# Editing a minibinder against a bacterial DUF3375 family protein

Target, a bacterial DUF3375 family protein or one domain of it: MALDYTTLDILRQNHPAWRLLRAQHAPLVASFLHRVFIVPNVRILSQADLVEALEDELFALRQQQGADLFPGTAQNYLNDWADNEKGWLRKFYPEGTDEPHFDLTAATEKALSWLEGLTE

Starting binder: DEEEEIEEAIEVMIEYQDELKELLKKYGESEEGMKKILEFLKENTDVSEKVAKLAVIFFFMYVDFIKELQ

A model of the two together, with the target as the first chain:
Amino acid sequence: MALDYTTLDILRQNHPAWRLLRAQHAPLVASFLHRVFIVPNVRILSQADLVEALEDELFALRQQQGADLFPGTAQNYLNDWADNEKGWLRKFYPEGTDEPHFDLTAATEKALSWLEGLTE
Amino acid sequence: DEEEEIEEAIEVMIEYQDELKELLKKYGESEEGMKKILEFLKENTDVSEKVAKLAVIFFFMYVDFIKELQ
């Protein structure tokens, strides 16, 4: 498939990484997911651990920038980020457990890698 | 505005696609490859650094997209 405007327009409309870069809360999504998955080289986190971490992040941001900045709960955001429309997280249930776990989608791993590679 | 910068990045990618593909082939899908492509765009175009960085990200996103079609 040629690299042309039509192909890139299709990419713009369909690739989860493009949606991440354009997201209203992109700084939160990118920085948080990088901090909890990429920096410690963790592939999978339980819902309980991920909720706790995001709650701490949201608490800190709300203290610094205002209580209304992020009106949703940590659970609401994680479910939204895992929704097919976003495609930034994958929610699954490991064998032998009823607790949801999350990992980064391939698109998000690549987007964070690209962003990190351009950081000076 | 932001949409203008995105369109400019797309135009630069298309204009220089042969050179970008050659750099990708030479250096790979790596941090080094990304940096080489960024420097190429900064040296060979008059776009802002922000637009050049957008072009790099979109180019690697395109590369990823093509691989998933295969």

All structures were predicted, and each outcome came from comparing computed interface scores, not from measurement.

## Step 1: Lys53Tyr + Asp64Ser

With Lys53Tyr + Asp64Ser, the binder scored far below the starting design. In helix 3, Lys53 had rested against target Leu118, while Asp64 had formed a salt bridge with target Lys110 and a hydrogen bond with His15. Serine cannot supply that charge, but the variant could not be placed reliably on the target, so the cause stayed uncertain.

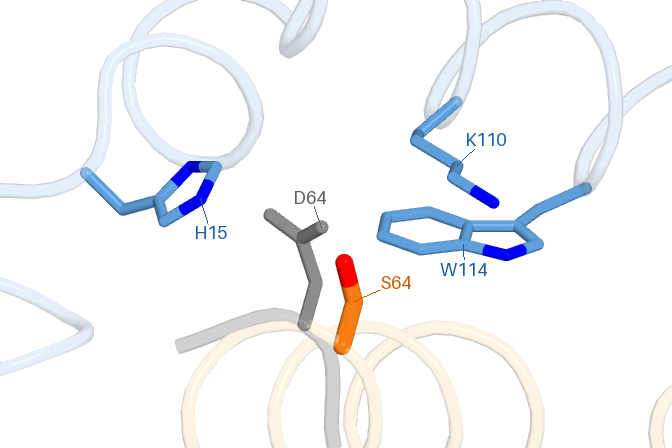
Asp64Ser beside target His15, Lys110 and Trp114, with the old side chain gray, the new one orange and target residues blue. Each close-up shows one of several predicted models, with close polar atoms joined by dashes; the description keeps to bonds found in a majority of the models.

## Step 2: Phe58Trp

Phe58Trp left the score about level. The helix 3 phenylalanine had touched target Trp18 and Leu21. Tryptophan kept Trp18, traded Leu21 for Leu8 and Arg12, and hydrogen-bonded to the Leu8 backbone. Losses elsewhere, including binder Glu3's salt bridge to target Arg22, may have offset these gains. The starting sequence remained the working design.

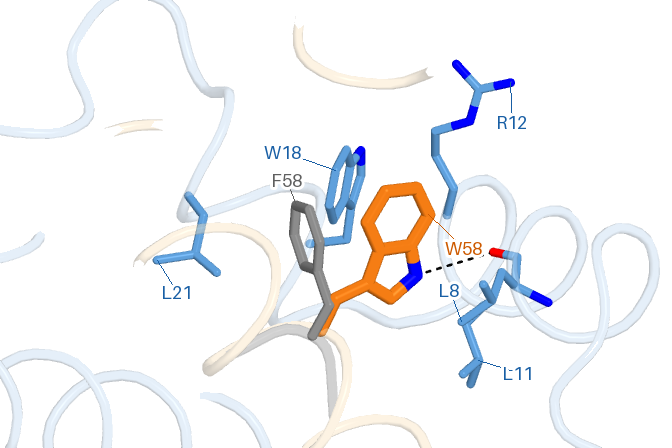
Phe58Trp among target Leu8, Leu11, Arg12, Trp18 and Leu21.

## Step 3: Ile6Asp + Glu29Pro

The modelled interface improved greatly with Ile6Asp + Glu29Pro, and both edits were carried forward. In helix 1, Ile6 had merely leaned on target Arg22. Aspartate formed a salt bridge with it and a hydrogen bond with target Trp18, and binder Glu2 and Glu5 engaged Arg22 as Glu3 let go. Loop position 29 had no lasting target contact in either form. Charge pairing was the more visible explanation, although proline might have helped by stiffening the loop.

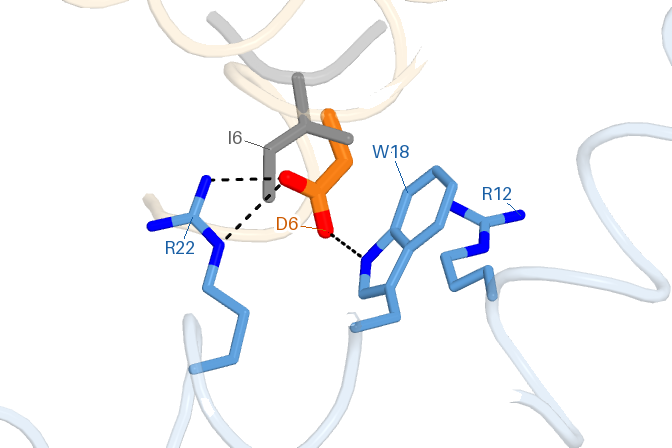
Ile6Asp near target Arg12, Trp18 and Arg22.

## Step 4: Glu3Asp + Leu38Tyr

Glu3Asp + Leu38Tyr was inferior to the working design by the score and was dropped. Neither acid at position 3 held the target steadily, and position 38, in helix 2, only grazed target Leu118 before and after. Binder Asp6 lost its hydrogen bond to target Trp18, suggesting an indirect effect that could not be assigned to either edit.

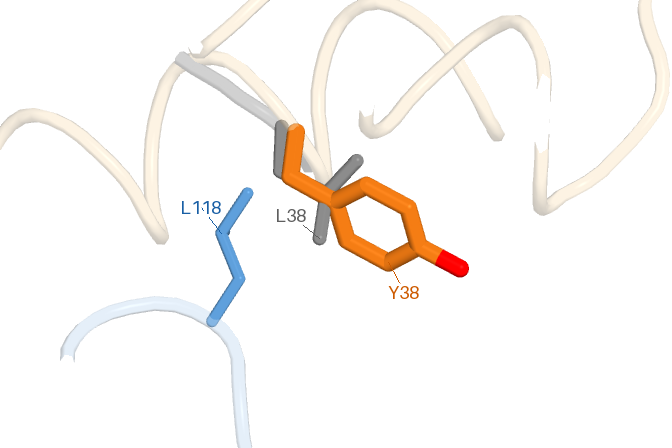
Leu38Tyr next to target Leu118.

## Step 5: Glu31His + Phe58Met

The binder carrying Glu31His + Phe58Met was predicted to bind better and became the working design. In helix 2, Glu31 had touched only target Gly117. Histidine added contact with Glu116 and hydrogen bonds to the side chain and backbone of Ser113, while removing a negative charge near that target glutamate. Flexible Met58 kept target Trp18 and exchanged Leu21 for Leu8. Binder Glu3 and Asp6 also gained salt bridges to target Arg12. Either edit, or both, could have been responsible.

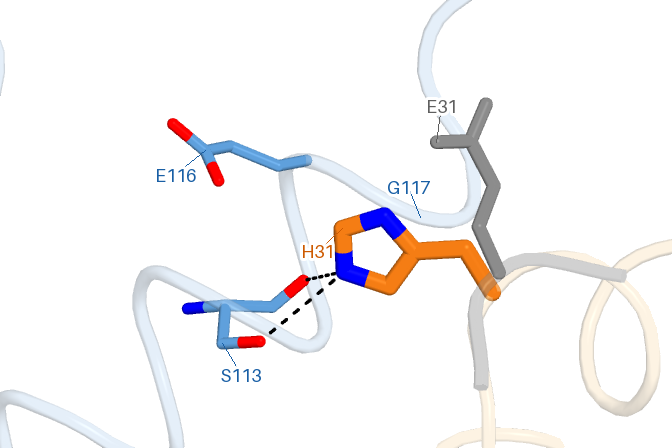
Glu31His beside target Ser113, Glu116 and Gly117.

## Step 6: Ile57Lys

Ile57Lys scored below the working design and was not kept. From helix 3, lysine reached the same target residues as isoleucine: Trp18, Leu21, Trp114 and Leu118. All are hydrophobic, so the likely cost was placing a charge among them with no acid to balance it.

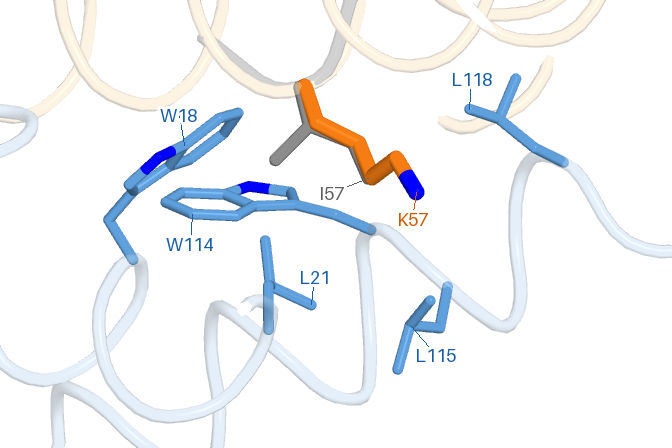
Ile57Lys among target Trp18, Leu21, Trp114, Leu115 and Leu118.

## Step 7: Asp6Asn + Gln17Met

With Asp6Asn + Gln17Met, the modelled interface deteriorated sharply, and the pair was discarded. Neutral Asn6 kept a hydrogen bond to target Arg22 but lacked aspartate's salt bridges to Arg12 and Arg22 and its bond to Trp18. Further along helix 1, Met17 still touched target Leu3 but could not replace glutamine's hydrogen bond to that backbone. Both polar losses plausibly contributed.

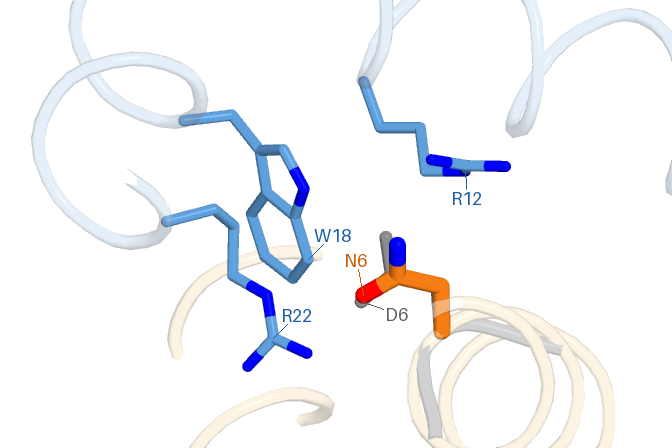
Asp6Asn near target Arg12, Trp18 and Arg22.

## Step 8: Gln17Tyr + Ile57Arg

Gln17Tyr + Ile57Arg was predicted to bind much worse, leaving the working design unchanged. Tyr17 lay against target Leu3 without the backbone hydrogen bond. Arg57 bonded to the backbone of target Trp114 and reached Leu115, but gave up packing against Trp18 and Trp114. The result echoed steps 6 and 7, without separating the cost of the charge from that of the lost bond.

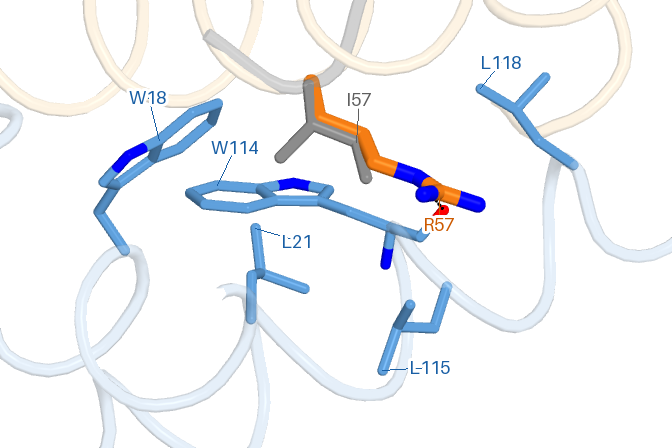
Ile57Arg among target Trp18, Leu21, Trp114, Leu115 and Leu118.

## Step 9: Ile10Leu

Ile10Leu was inferior by the score, so isoleucine stayed. Both isomers packed from helix 1 against target Tyr5 and Leu8, but with leucine, binder Met58 lost touch with target Leu8. Moving the side chain's branch point may have disturbed the fit between these neighbours.

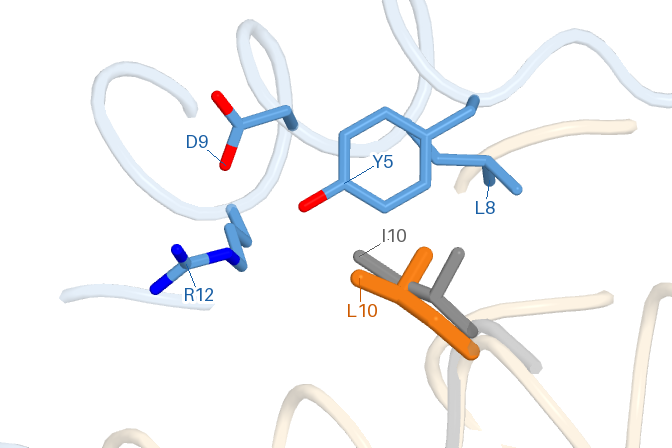
Ile10Leu beside target Tyr5, Leu8, Asp9 and Arg12.

## Step 10: Met13Val

Met13Val scored above the working design and was adopted. Valine retained methionine's contacts from helix 1 to target Leu3 and Leu8. Around it, binder Ile14 gained target Asp4, Phe65 gained target Met1, and Tyr62 moved its hydrogen bond from the backbone of target Ala2 to that of Met1, which binder Lys21 released. The smaller side chain perhaps let the target's N-terminal loop settle more comfortably.

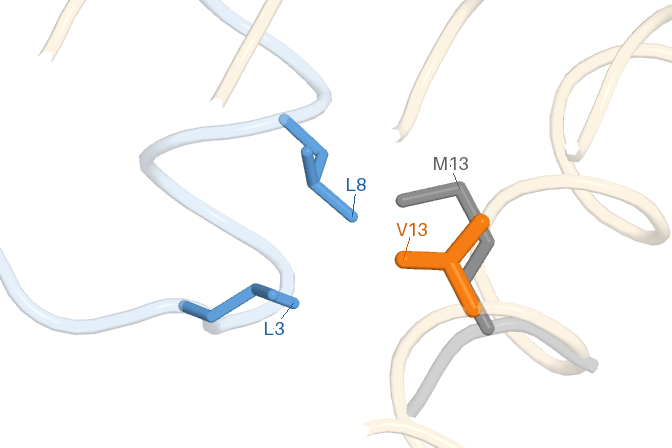
Met13Val against target Leu3 and Leu8.

## Step 11: Leu38Asn + Glu49Gln

Leu38Asn + Glu49Gln made little difference to the score and was not retained. Asn38 touched target Leu118 as leucine had, and position 49, in helix 3, made no persistent target contact either way. Both positions appeared peripheral.

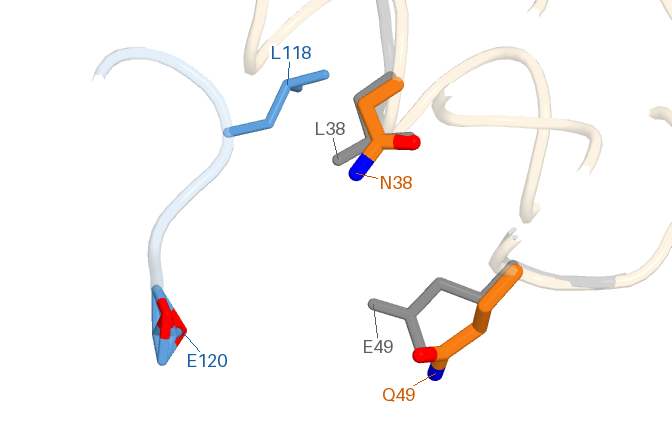
Leu38Asn and Glu49Gln, shown with target Leu118 and Glu120.

## Step 12: Tyr62Thr

With Tyr62Thr, predicted binding was essentially unchanged, and tyrosine stayed. This helix 3 residue had hydrogen-bonded to the backbone of target Met1 and touched Ala2, Leu3, Thr7, Leu8 and Leu11. Threonine kept only Leu8 and Leu11. Binder Lys21 regained its bond to the Met1 backbone and may have compensated, but the contacts did not fully explain the tolerance.

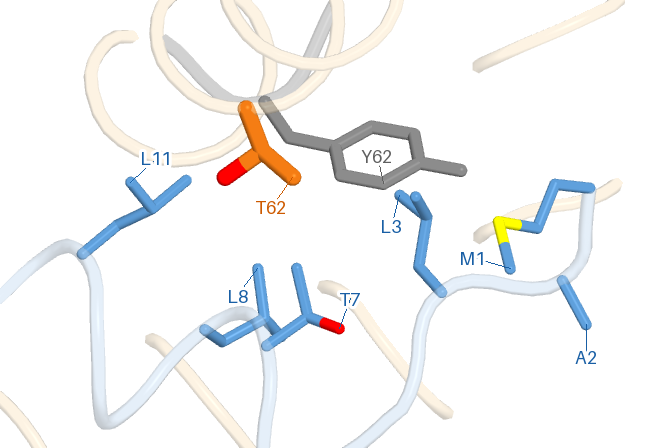
Tyr62Thr among target Met1, Ala2, Leu3, Thr7, Leu8 and Leu11.

## Step 13: Ile14Leu + Lys53Met

Ile14Leu + Lys53Met scored about the same as the working design, which was kept. In helix 1, Leu14 added target Leu3 to the existing Asp4, Tyr5 and Leu8 contacts, while Met53 stayed on target Leu118. Binder Lys35 gained a salt bridge to target Glu120, but Gln17 lost its bond to the target Leu3 backbone, so the changes may have cancelled.

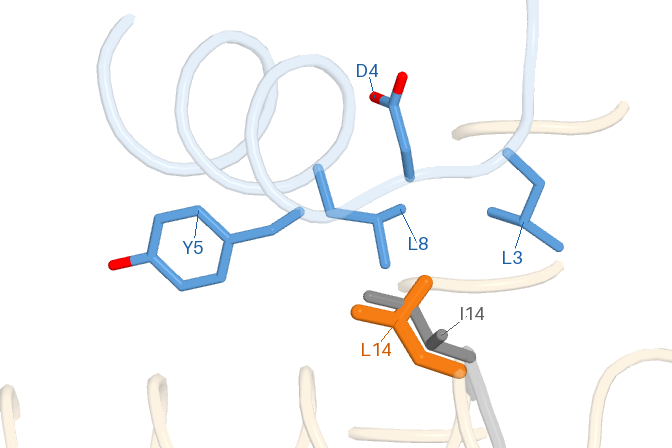
Ile14Leu beside target Leu3, Asp4, Tyr5 and Leu8.

## Step 14: Asp6Asn + Glu68His

Asp6Asn + Glu68His was predicted to bind worse and was set aside. Asn6 again gave up the salt bridges to target Arg12 and Arg22 and the bond to Trp18. Near the end of helix 3, His68 replaced glutamate's salt bridge to target Lys110 with a hydrogen bond. Neutral partners seemed to serve these basic residues less well than acids, though neither edit was tested alone.

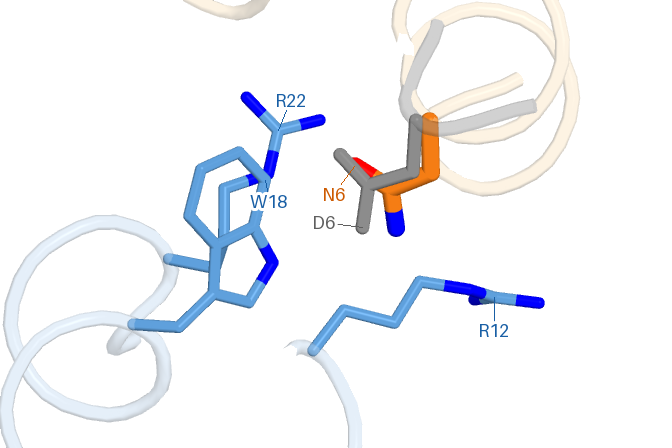
Asp6Asn with target Arg12, Trp18 and Arg22.

## Step 15: Lys53Tyr + Met58Tyr

The modelled interface deteriorated with Lys53Tyr + Met58Tyr, and neither edit was kept. Tyr53 still met target Leu118, and Tyr58 added target Arg12 to Leu8 and Trp18. However, binder Glu2 and Glu5 lost their bonds to target Arg22, and Asp6 no longer packed against Arg12. A ring might have nudged helix 1, but bulk at 58 was an incomplete explanation, since tryptophan had matched phenylalanine in step 2.

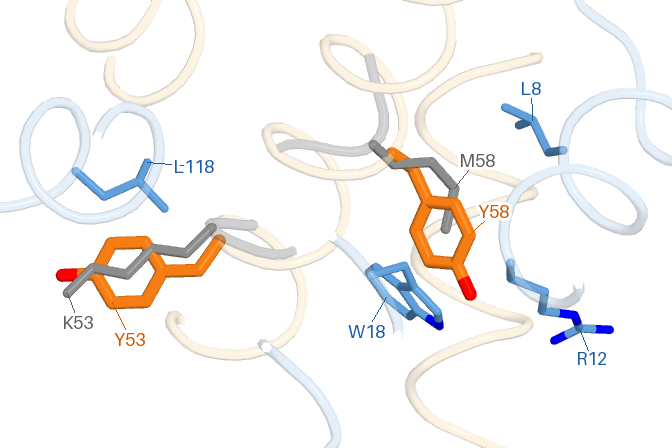
Met58Tyr and Lys53Tyr, shown with target Leu8, Arg12, Trp18 and Leu118.

## Step 16: Met58Pro + Glu68Asp

Met58Pro + Glu68Asp scored far below the working design and was rejected. Pro58 kept target Trp18 but lost Leu8, and proline, lacking a backbone NH, probably strained helix 3. The shorter Asp68 no longer formed the salt bridge to target Lys110. Binder Glu5 and Asp6 also lost bonds to target Arg22 and Trp18, respectively, suggesting a wider disturbance.

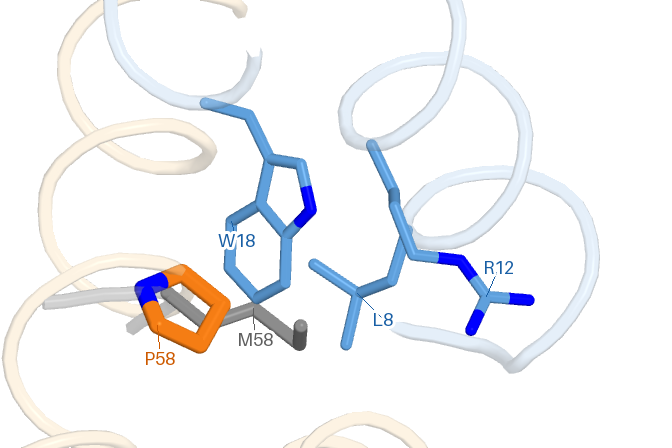
Met58Pro near target Leu8, Arg12 and Trp18.

## The final design

The best design came from step 10 and combined Ile6Asp + Met13Val + Glu29Pro + Glu31His + Phe58Met. It scored far above the starting binder, with a confidently predicted interface.

Final binder: DEEEEDEEAIEVVIEYQDELKELLKKYGPSHEGMKKILEFLKENTDVSEKVAKLAVIMFFMYVDFIKELQ

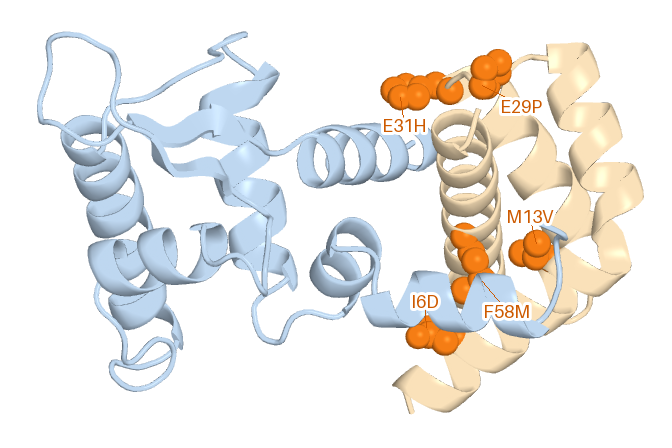
The whole final complex, with the target pale blue, the binder pale orange and side chains that differ from the start as orange spheres.

## What this target wants from a binder

The predictions favored a hydrophobic centre. Binder Ile57, Met58 and Met61 surrounded target Trp18, while Met34, Ile57, Phe60 and Met61 covered target Trp114. Binder Ile10, Val13 and Ile14 met target Leu8 and the residues before it. Shape mattered there: isoleucine scored above leucine at 10, and valine above methionine at 13.

Around that centre, the predictions favored acids facing the target's basic residues: binder Glu2, Glu5 and Asp6 at Arg22, Asp6 also at Arg12, and Asp64 and Glu68 at Lys110. They also favored hydrogen bonds from binder Gln17 to the target Leu3 backbone and from His31 to target Ser113. All these polar preferences rested on paired edits or on modelled contacts alone.

Binder positions 14, 38, 49, 53 and 62 accepted some substitutions without a net change. The predictions argued against a positive charge at 57 and, less directly, against proline at 58, neutralizing 6 or 64, and shortening or neutralizing 68.